The target is a Burkholderia protein containing a DUF3850 domain, and the sequence used here may cover only that domain. Its binding site combines strands bearing aromatic side chains, a loop rich in glycine and hydrophobic residues, and several lysines and arginines.

Target sequence: MPAAHDLKCRPEQFDAIEAGRKTFEYRCDDRGYETDDVLVLHRFDPKTLTYTGRKVAVRVLSTLKAGFGLPDGYCVMSIKVIA

The starting design is a 94-residue minibinder: PLFDFDADAYFGAYYIDTDDDEVLGMFLFPSPSGYALASVFSADGVRAYLLDADGYVLDELSEEEFEAALQEIYEERGYEDYYYSFASLDDYNQ

Here is the predicted structure of the unmutated complex.
């Protein structure tokens, strides 16, 4: 069954994802992200440690967990905003 | 160019803003010899490239070609600084 993951996302990257300009996420694979999972991204300013109250849900379309210089324990995900 | 880089630059992860208002991700692996390898993340997955010293794409590499070339660069530069350079791009997990 696909999982849902609540994650913090920096304002710049959040805004790019919400606008459809950024279509990937690169993260430590601490949660075992898989194709068809949902990421609920919470807009979070790391300088002030505050949430803005906005969120966006994206679906994981694919994962890369090894190769292409990817460090062990990390993954790259292709993502799309859930309409 | 794909990415303007210094041959003494670290291995690193970078955002690239394209002319089409797209944000891409890239791992960059500069060689002391002046060329670099790049793996680029987009909606279409990951693609690997050989870059000249000015950051222009010389060739697209297969995964096998990329891994072999990257191994040569690792042997020349050492591994210790590699993981620091990649740790922070999107990840805020505690």
């Amino acid at each position: 069954m696909p999982a849902a993951h609540d994650l913090k996302c920096r304002p710049e990257q959040f805004d790019a994802i919400e606008a459809g300009r950024k279509t990937f996420e690169y993260r430590c694979d601490d949660r075992g992200y898989e194709t068809d999972d949902v990421l609920v991204l919470h807009r979070f300013d790391p300088k002030t440690l505050t949430y803005t109250g906005r969120k966006v849900a994206v679906r994981v379309l694919s994962t890369l967990k090894a190769g292409f210089g990817l460090p062990d324990g990390y993954c790259v995900m292709s993502i799309k905003v859930i309409a | 160019p794909l990415f303007d880089f210094d041959a003494d630059a670290y291995f690193g992860a970078y955002y690239i803003d394209t002319d089409d208002d797209e944000v891409l991700g890239m791992f960059l692996f500069p060689s002391p010899s002046g060329y670099a390898l790049a793996s680029v993340f987009s909606a279409d997955g990951v693609r690997a490239y050989l870059l000249d010293a000015d950051g222009y794409v010389l060739d697209e590499l297969s995964e096998e070609e990329f891994e072999a070339a990257l191994q040569e660069i690792y042997e020349e530069r050492g591994y210790e600084d590699y993981y620091y350079s990649f740790a922070s791009l999107d990840d805020y997990n505690q």

All structures and binding effects described here are predicted by computation, and none has been measured. Each design adds substitutions to the current lead, the best binder so far, and is compared with it. Target residues are always labelled as such.

Q: Binder Tyr15 rests against target Gln13, Lys22 and Phe24, and Val46 against target Leu64 and Phe68. What does p.Tyr15Ser/p.Val46Trp do?

A: The design ranks worse. Trp46 additionally reaches target Val76, but Ser15 only grazes target Gln13 and Phe24. Losing the tyrosine ring may cost more than the tryptophan adds.

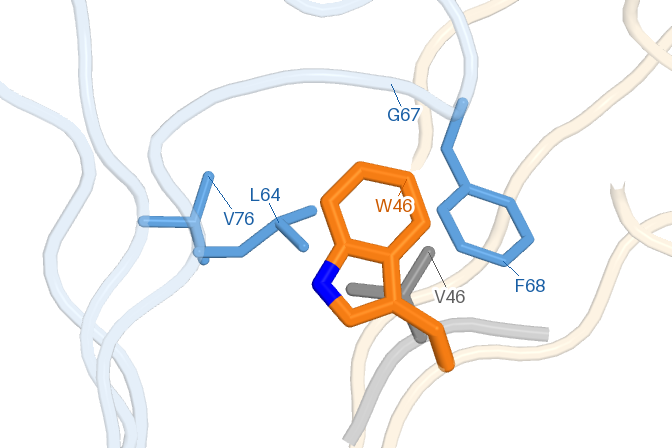
Binder p.Val46Trp near target Leu64, Phe68 and Val76, with the old side chain gray, the new one orange and the target blue. In every panel, a dashed line is a polar contact in that particular model; the text counts only contacts that most of the models share.

Q: Glu67 hydrogen-bonds to the backbone of target Phe68, while Gln94 brushes target Lys8. How does p.Glu67Asp/p.Gln94Lys fare?

A: Predicted binding is essentially unchanged, so the current lead stays. The shorter Asp67 keeps the bond, and Lys94 gives up a contact that was probably marginal anyway.

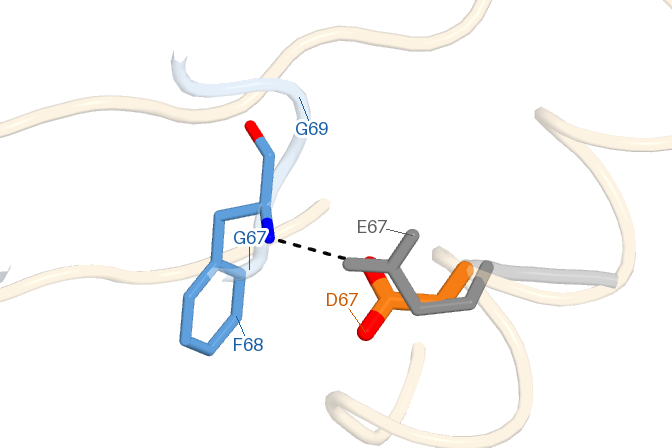
Binder p.Glu67Asp beside target Gly67, Phe68 and Gly69.

Q: What about p.Leu24Tyr/p.Phe29Tyr, where binder Leu24 skims target Phe24 and Phe29 lies against target Gly69?

A: Predicted affinity is lower. Tyr24 remains peripheral, while Tyr29 keeps its packing and adds a hydrogen bond to the backbone of target Gly69. A new bond may not repay the cost of stripping water from a hydroxyl, though either substitution could be responsible.

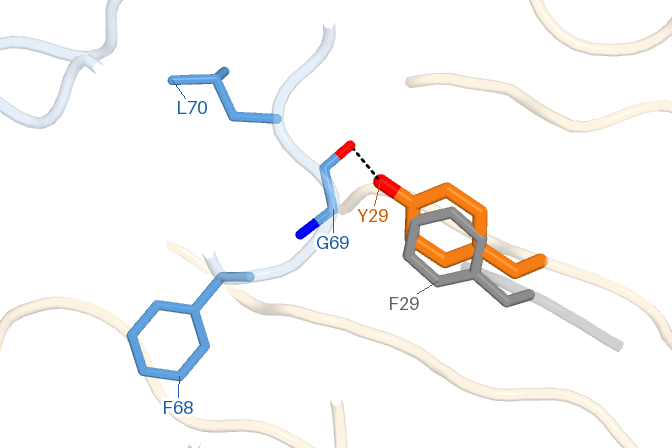
Binder p.Phe29Tyr beside target Phe68, Gly69 and Leu70.

Q: Ser39 sits against target Phe68 and hydrogen-bonds to its backbone, while Ala87 has no lasting contact. What follows from p.Ser39Lys/p.Ala87Val?

A: The pair is computed to be strongly unfavorable. The binder can no longer be placed reliably, plausibly because a long, charged lysine does not fit where serine meets the loop.

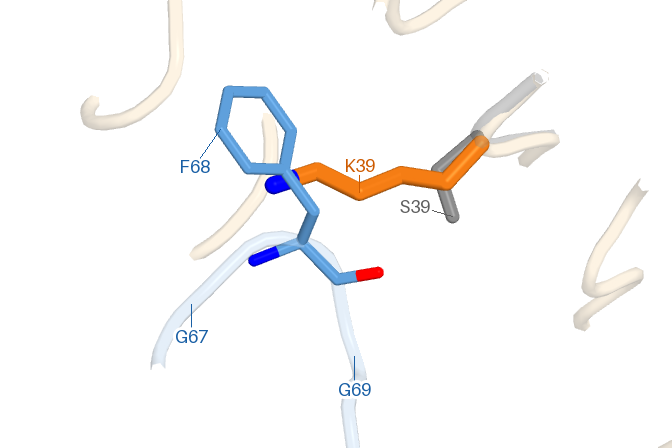
Binder p.Ser39Lys, overlaid on the earlier pose, near target Phe68 and Gly69.

Q: Glu22 lightly contacts target Arg21 and Thr23, and Phe29 covers target Gly69. How does p.Glu22Lys/p.Phe29Leu compare?

A: It ranks far worse, with no dependable binding arrangement. Lysine brings positive charge toward an arginine and leucine removes a flat ring from the glycine, so both may contribute.

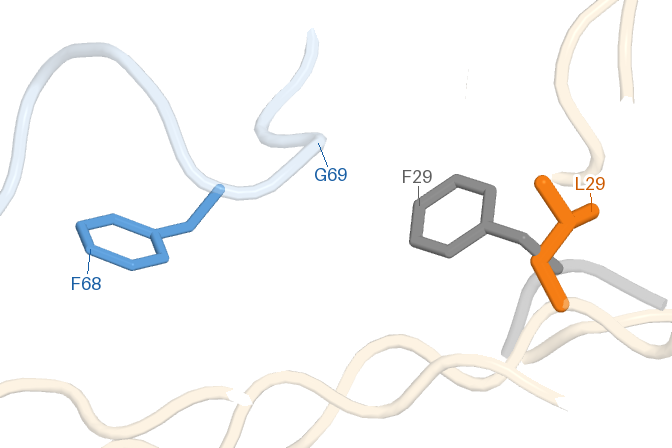
Binder p.Phe29Leu near target Phe68 and Gly69.

Q: Gly25 hardly reaches target Phe24, and Glu67 bonds to the backbone of target Phe68. What happens with p.Gly25Leu/p.Glu67Asn?

A: Predicted binding is improved, and this becomes the current lead. Leu25 nestles against target Phe24, Tyr26 and Val76, while Asn67 keeps the backbone bond. Filling the hydrophobic space left by glycine is the likely gain, despite some lost contacts elsewhere, but neither substitution is tested alone.

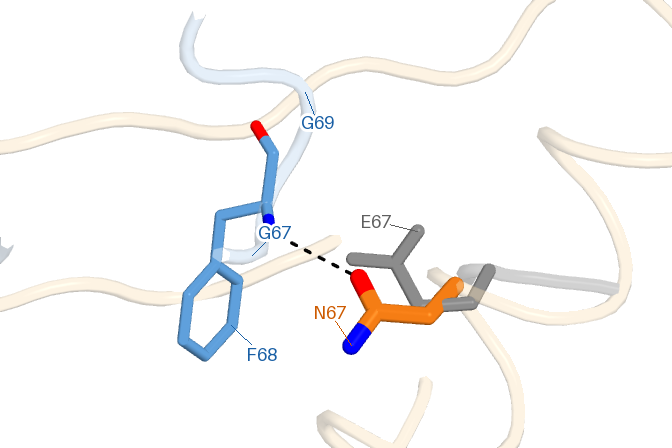
Binder p.Glu67Asn beside target Gly67, Phe68 and Gly69.

Q: Tyr15 meets target Gln13, Lys22 and Phe24, and Asp21 forms a salt bridge with target Arg21. Where does p.Tyr15Phe/p.Asp21Asn land?

A: It ranks about the same and is not kept. Phe15 preserves the ring's contacts, and Asn21 still lies against target Arg21 without the salt bridge. Neither the hydroxyl nor the charge appears essential.

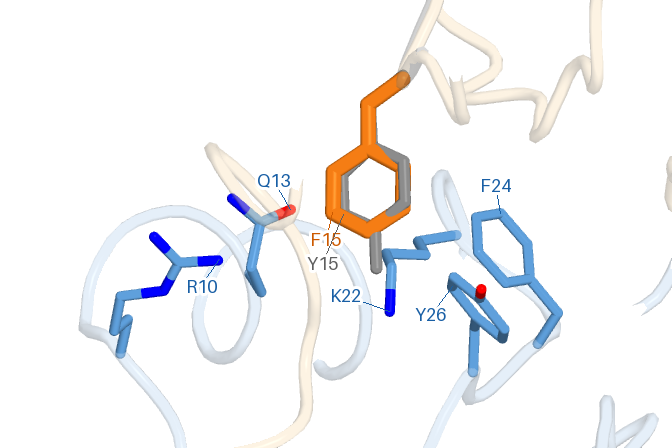
Binder p.Tyr15Phe near target Gln13, Lys22 and Phe24.

Q: Glu22 brushes target Arg21, while Phe86 touches target Pro71 and bonds through its own backbone to target Tyr26. What comes of p.Glu22Tyr/p.Phe86Pro?

A: Predicted binding is reduced. The binder shifts, with Tyr22 reaching target Ala16, Arg21, Lys22 and Phe24 and Pro86 losing contact. Proline lacks a backbone amide hydrogen and can distort helices, which may explain the loss.

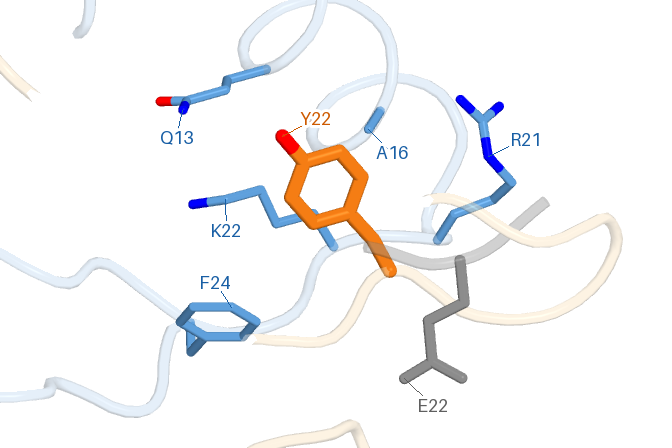
Binder p.Glu22Tyr near target Ala16, Arg21, Lys22 and Phe24, with the old binder overlaid on the new pose.

Q: With Phe86 engaging target Tyr26 and Pro71, and Ala87 just grazing that tyrosine, what does p.Phe86Leu/p.Ala87Val do?

A: Predicted affinity is higher, and both substitutions carry forward. Leu86 retains both interactions, Val87 settles against target Pro71 and Tyr74, and binder Tyr79 and Tyr83 gain hydrogen bonds to the backbone of target Asp72. Moderately sized hydrophobic residues seem to seat this second helix better. This also points to Lys39 as the likelier problem in the earlier design containing Val87.

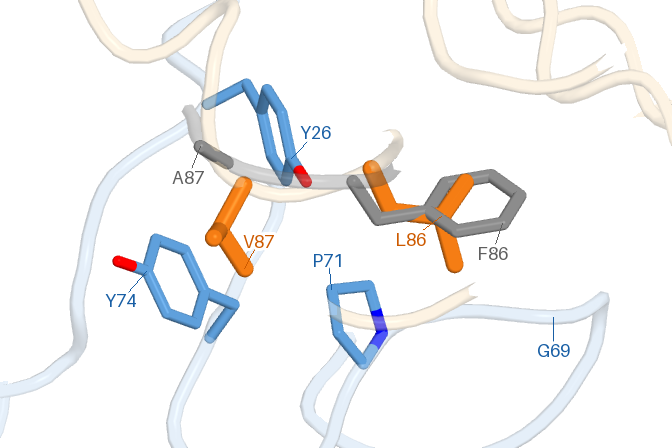
Binder p.Phe86Leu/p.Ala87Val beside target Tyr26, Pro71 and Tyr74.

Q: Val87 now contacts target Pro71 and Tyr74, and Glu22 still skims target Arg21. How does p.Glu22Met/p.Val87Pro fare?

A: This design ranks far worse. Met22 remains marginal, Pro87 holds no stable contact, and binder Tyr15 and Asp21 lose packing too. Proline probably disturbs the helix as well as removing the valine's contacts.

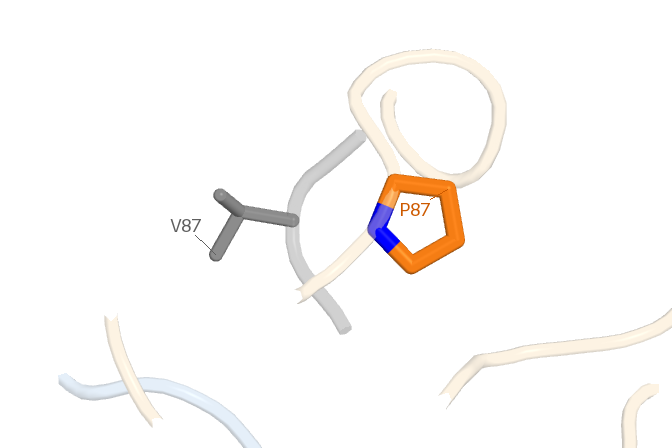
Binder p.Val87Pro, with the old binder overlaid on the new pose and no target residue close enough to draw.

Q: Phe27 spans target Tyr26, Gly69 and Leu70, and Ser39 bonds to the backbone of target Phe68. What is the effect of p.Phe27Leu/p.Ser39Leu?

A: Predicted affinity is much lower, and no trustworthy pose emerges. Like lysine, leucine at 39 adds bulk and removes the hydroxyl, although losing the ring at 27 could matter as much.

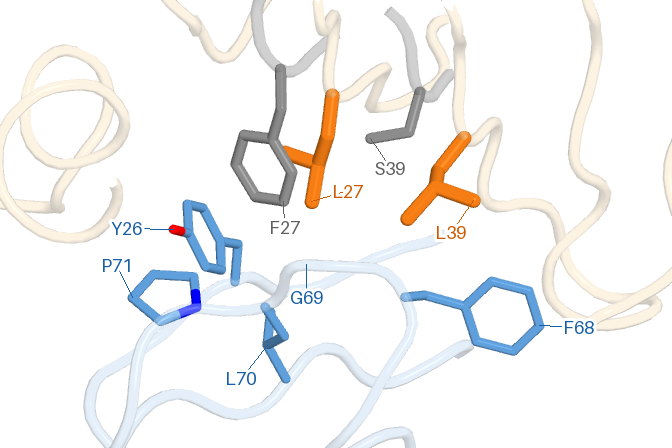
Binder p.Phe27Leu/p.Ser39Leu near target Tyr26, Phe68, Gly69 and Leu70.

Q: Neither Thr18, in a loop, nor Ser88, in the second helix, consistently touches the target. What does p.Thr18Glu/p.Ser88Lys bring?

A: The design ranks better and becomes the current lead. Neither new residue makes a lasting contact, but binder Tyr14 replaces Tyr15 against target Lys22 and Phe24, and Asp90 gains packing with target Arg27. The effect looks indirect, and the contacts do not reveal its cause.

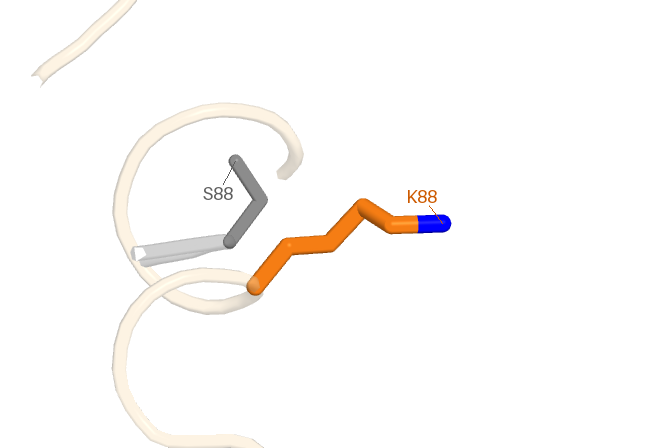
Binder p.Ser88Lys, with no target residue close enough to draw.

Q: Phe66 leans on target Phe68, and Tyr79 bonds to the backbone of target Asp72. What about p.Phe66Asn/p.Tyr79Ala?

A: The change is computed to be unfavorable. Asn66 scarcely reaches target Phe68, and Ala79 loses the bond. Binder Leu70 picks up contact with that phenylalanine, apparently without making up the difference.

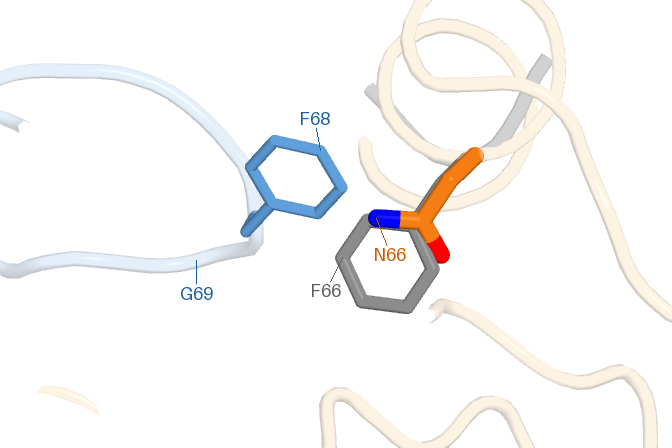
Binder p.Phe66Asn near target Phe68 and Gly69.

Q: Glu22 sits at the fringe of target Arg21, and Ala68 has no regular target partner. How does p.Glu22Asp/p.Ala68Glu compare?

A: Predicted binding is reduced. Asp22 grazes target Gly20 and Arg21, Glu68 stays unengaged, and binder Tyr15 takes over from Tyr14 again. The substituted residues' own contacts offer no clear explanation.

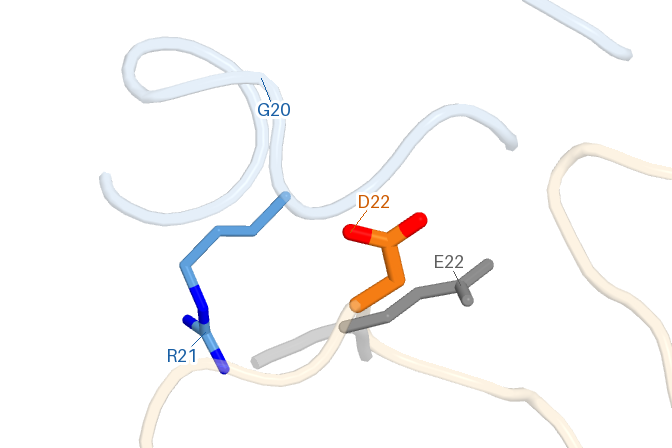
Binder p.Glu22Asp near target Gly20 and Arg21.

Q: Phe66 contacts target Phe68, while Val87 contacts target Pro71 and Tyr74. What follows from p.Phe66Arg/p.Val87Asp?

A: Predicted binding is sharply reduced, and the binder's placement becomes uncertain. Both substitutions put charge into hydrophobic contacts, where shedding water is probably costly.

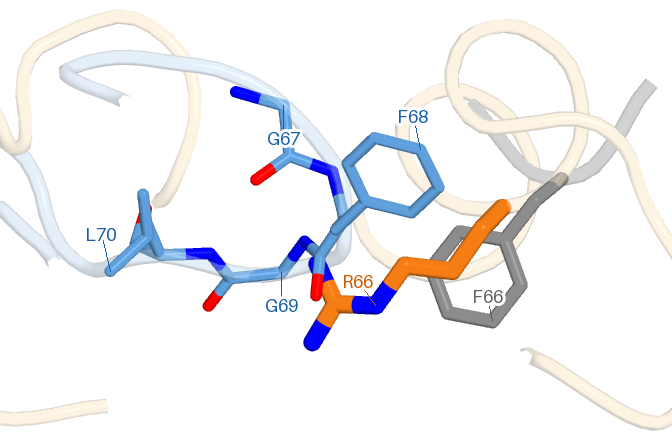
Binder p.Phe66Arg, overlaid on the earlier pose, near target Phe68, Gly69 and Leu70.

Q: Leu25 lies against target Phe24 and Tyr26, and Val87 against target Pro71 and Tyr74. Where does p.Leu25Phe/p.Val87Phe land?

A: It ranks far worse. Phe25 keeps both partners, but Phe87 retains only target Tyr74, and contacts rearrange along the binder's first two strands. One or both rings may be too large for the available space.

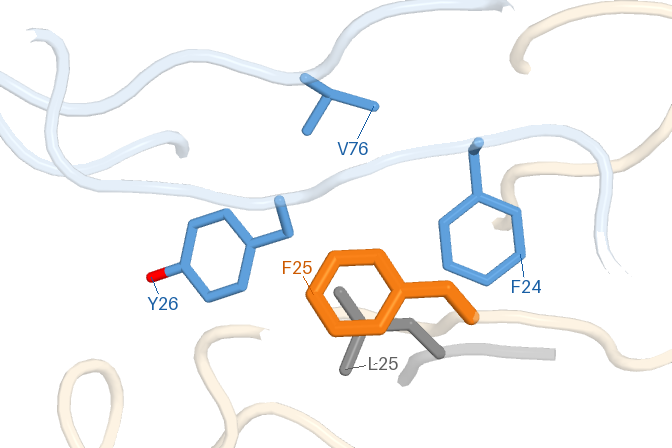
Binder p.Leu25Phe beside target Phe24, Tyr26 and Val76.

Q: Tyr83 and Leu86 both touch target Pro71, and the backbone of Leu86 bonds to target Tyr26. What happens with p.Tyr83Phe/p.Leu86Glu?

A: Predicted affinity is lower. The binder moves, and neither new residue stays in contact. Glutamate likely suits the nonpolar proline surface poorly, though the missing hydroxyl at 83 may contribute.

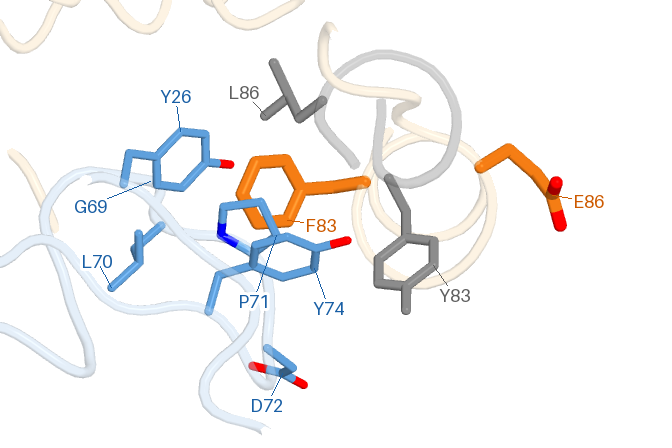
Binder p.Tyr83Phe/p.Leu86Glu near target Tyr26, Pro71 and Asp72.

Q: Val46 rests on target Phe68, and Tyr83 on target Pro71. How does p.Val46Ile/p.Tyr83Arg fare?

A: This pair is computed to be unfavorable. Ile46 adds contact with target Leu64, while Arg83 trades the proline contact for a bond to the backbone of target Asp72. Losing the ring may outweigh these gains, or extra bulk at 46 may itself be unwelcome.

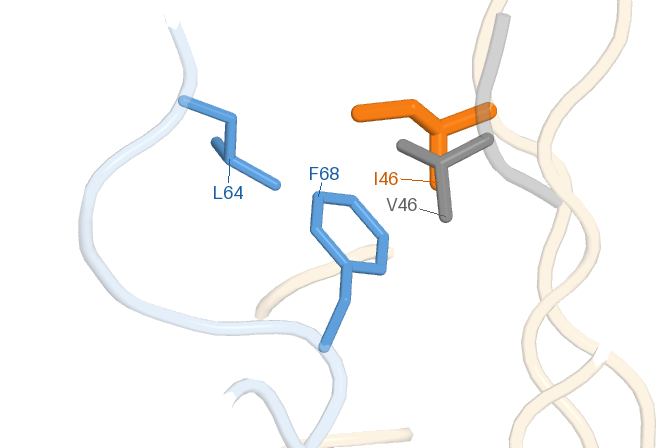
Binder p.Val46Ile beside target Leu64 and Phe68.

Q: Asp21 lies along target Arg21, and Phe29 over target Gly69. What does p.Asp21Tyr/p.Phe29Glu do?

A: Predicted affinity is far lower, with no reliable pose to inspect. Replacing the ring at 29 with a charge is a plausible cause, but the bulky Tyr21 cannot be excluded.

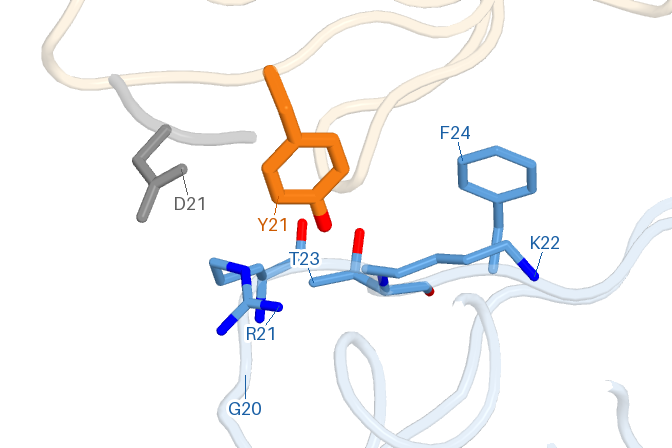
Binder p.Asp21Tyr, overlaid on the earlier pose, near target Arg21, Lys22 and Thr23.

The best design overall carries p.Thr18Glu/p.Gly25Leu/p.Glu67Asn/p.Phe86Leu/p.Ala87Val/p.Ser88Lys. It ranks far better than the start, and its interface is predicted with confidence.

Final sequence: PLFDFDADAYFGAYYIDEDDDEVLLMFLFPSPSGYALASVFSADGVRAYLLDADGYVLDELSEEEFNAALQEIYEERGYEDYYYSLVKLDDYNQ

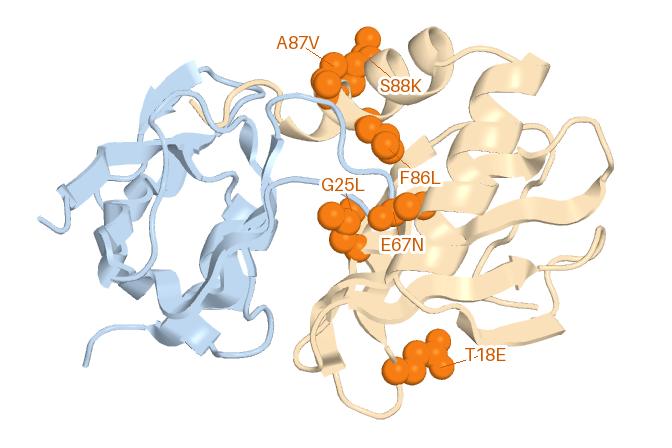
The final complex, with the target pale blue, the binder pale orange and side chains that differ from the start as orange spheres.

The predictions favor a binder that covers this target's hydrophobic surface with closely fitted side chains, although paired substitutions make each position's role an inference. On the binder's strands, that means leucine at 25 against target Phe24 and Tyr26, phenylalanines at 27 and 29 over target Gly69, and an aromatic ring at 14 or 15 beside target Lys22 and Phe24. Around target Phe68, they favor a small serine at 39, valine at 46, phenylalanine at 66 and a hydrogen-bonding side chain such as asparagine at 67.

In the second helix, the preferred set is Tyr83, Leu86 and Val87 around target Pro71, with Tyr79 bonding to the neighboring target backbone. Glu18 and Lys88 are favored together, apparently indirectly. The predictions argue against charge at the hydrophobic contacts, proline at 86 or 87, larger residues at 39 and phenylalanines at both 25 and 87. They also caution against giving up established packing for an extra contact or hydrogen bond.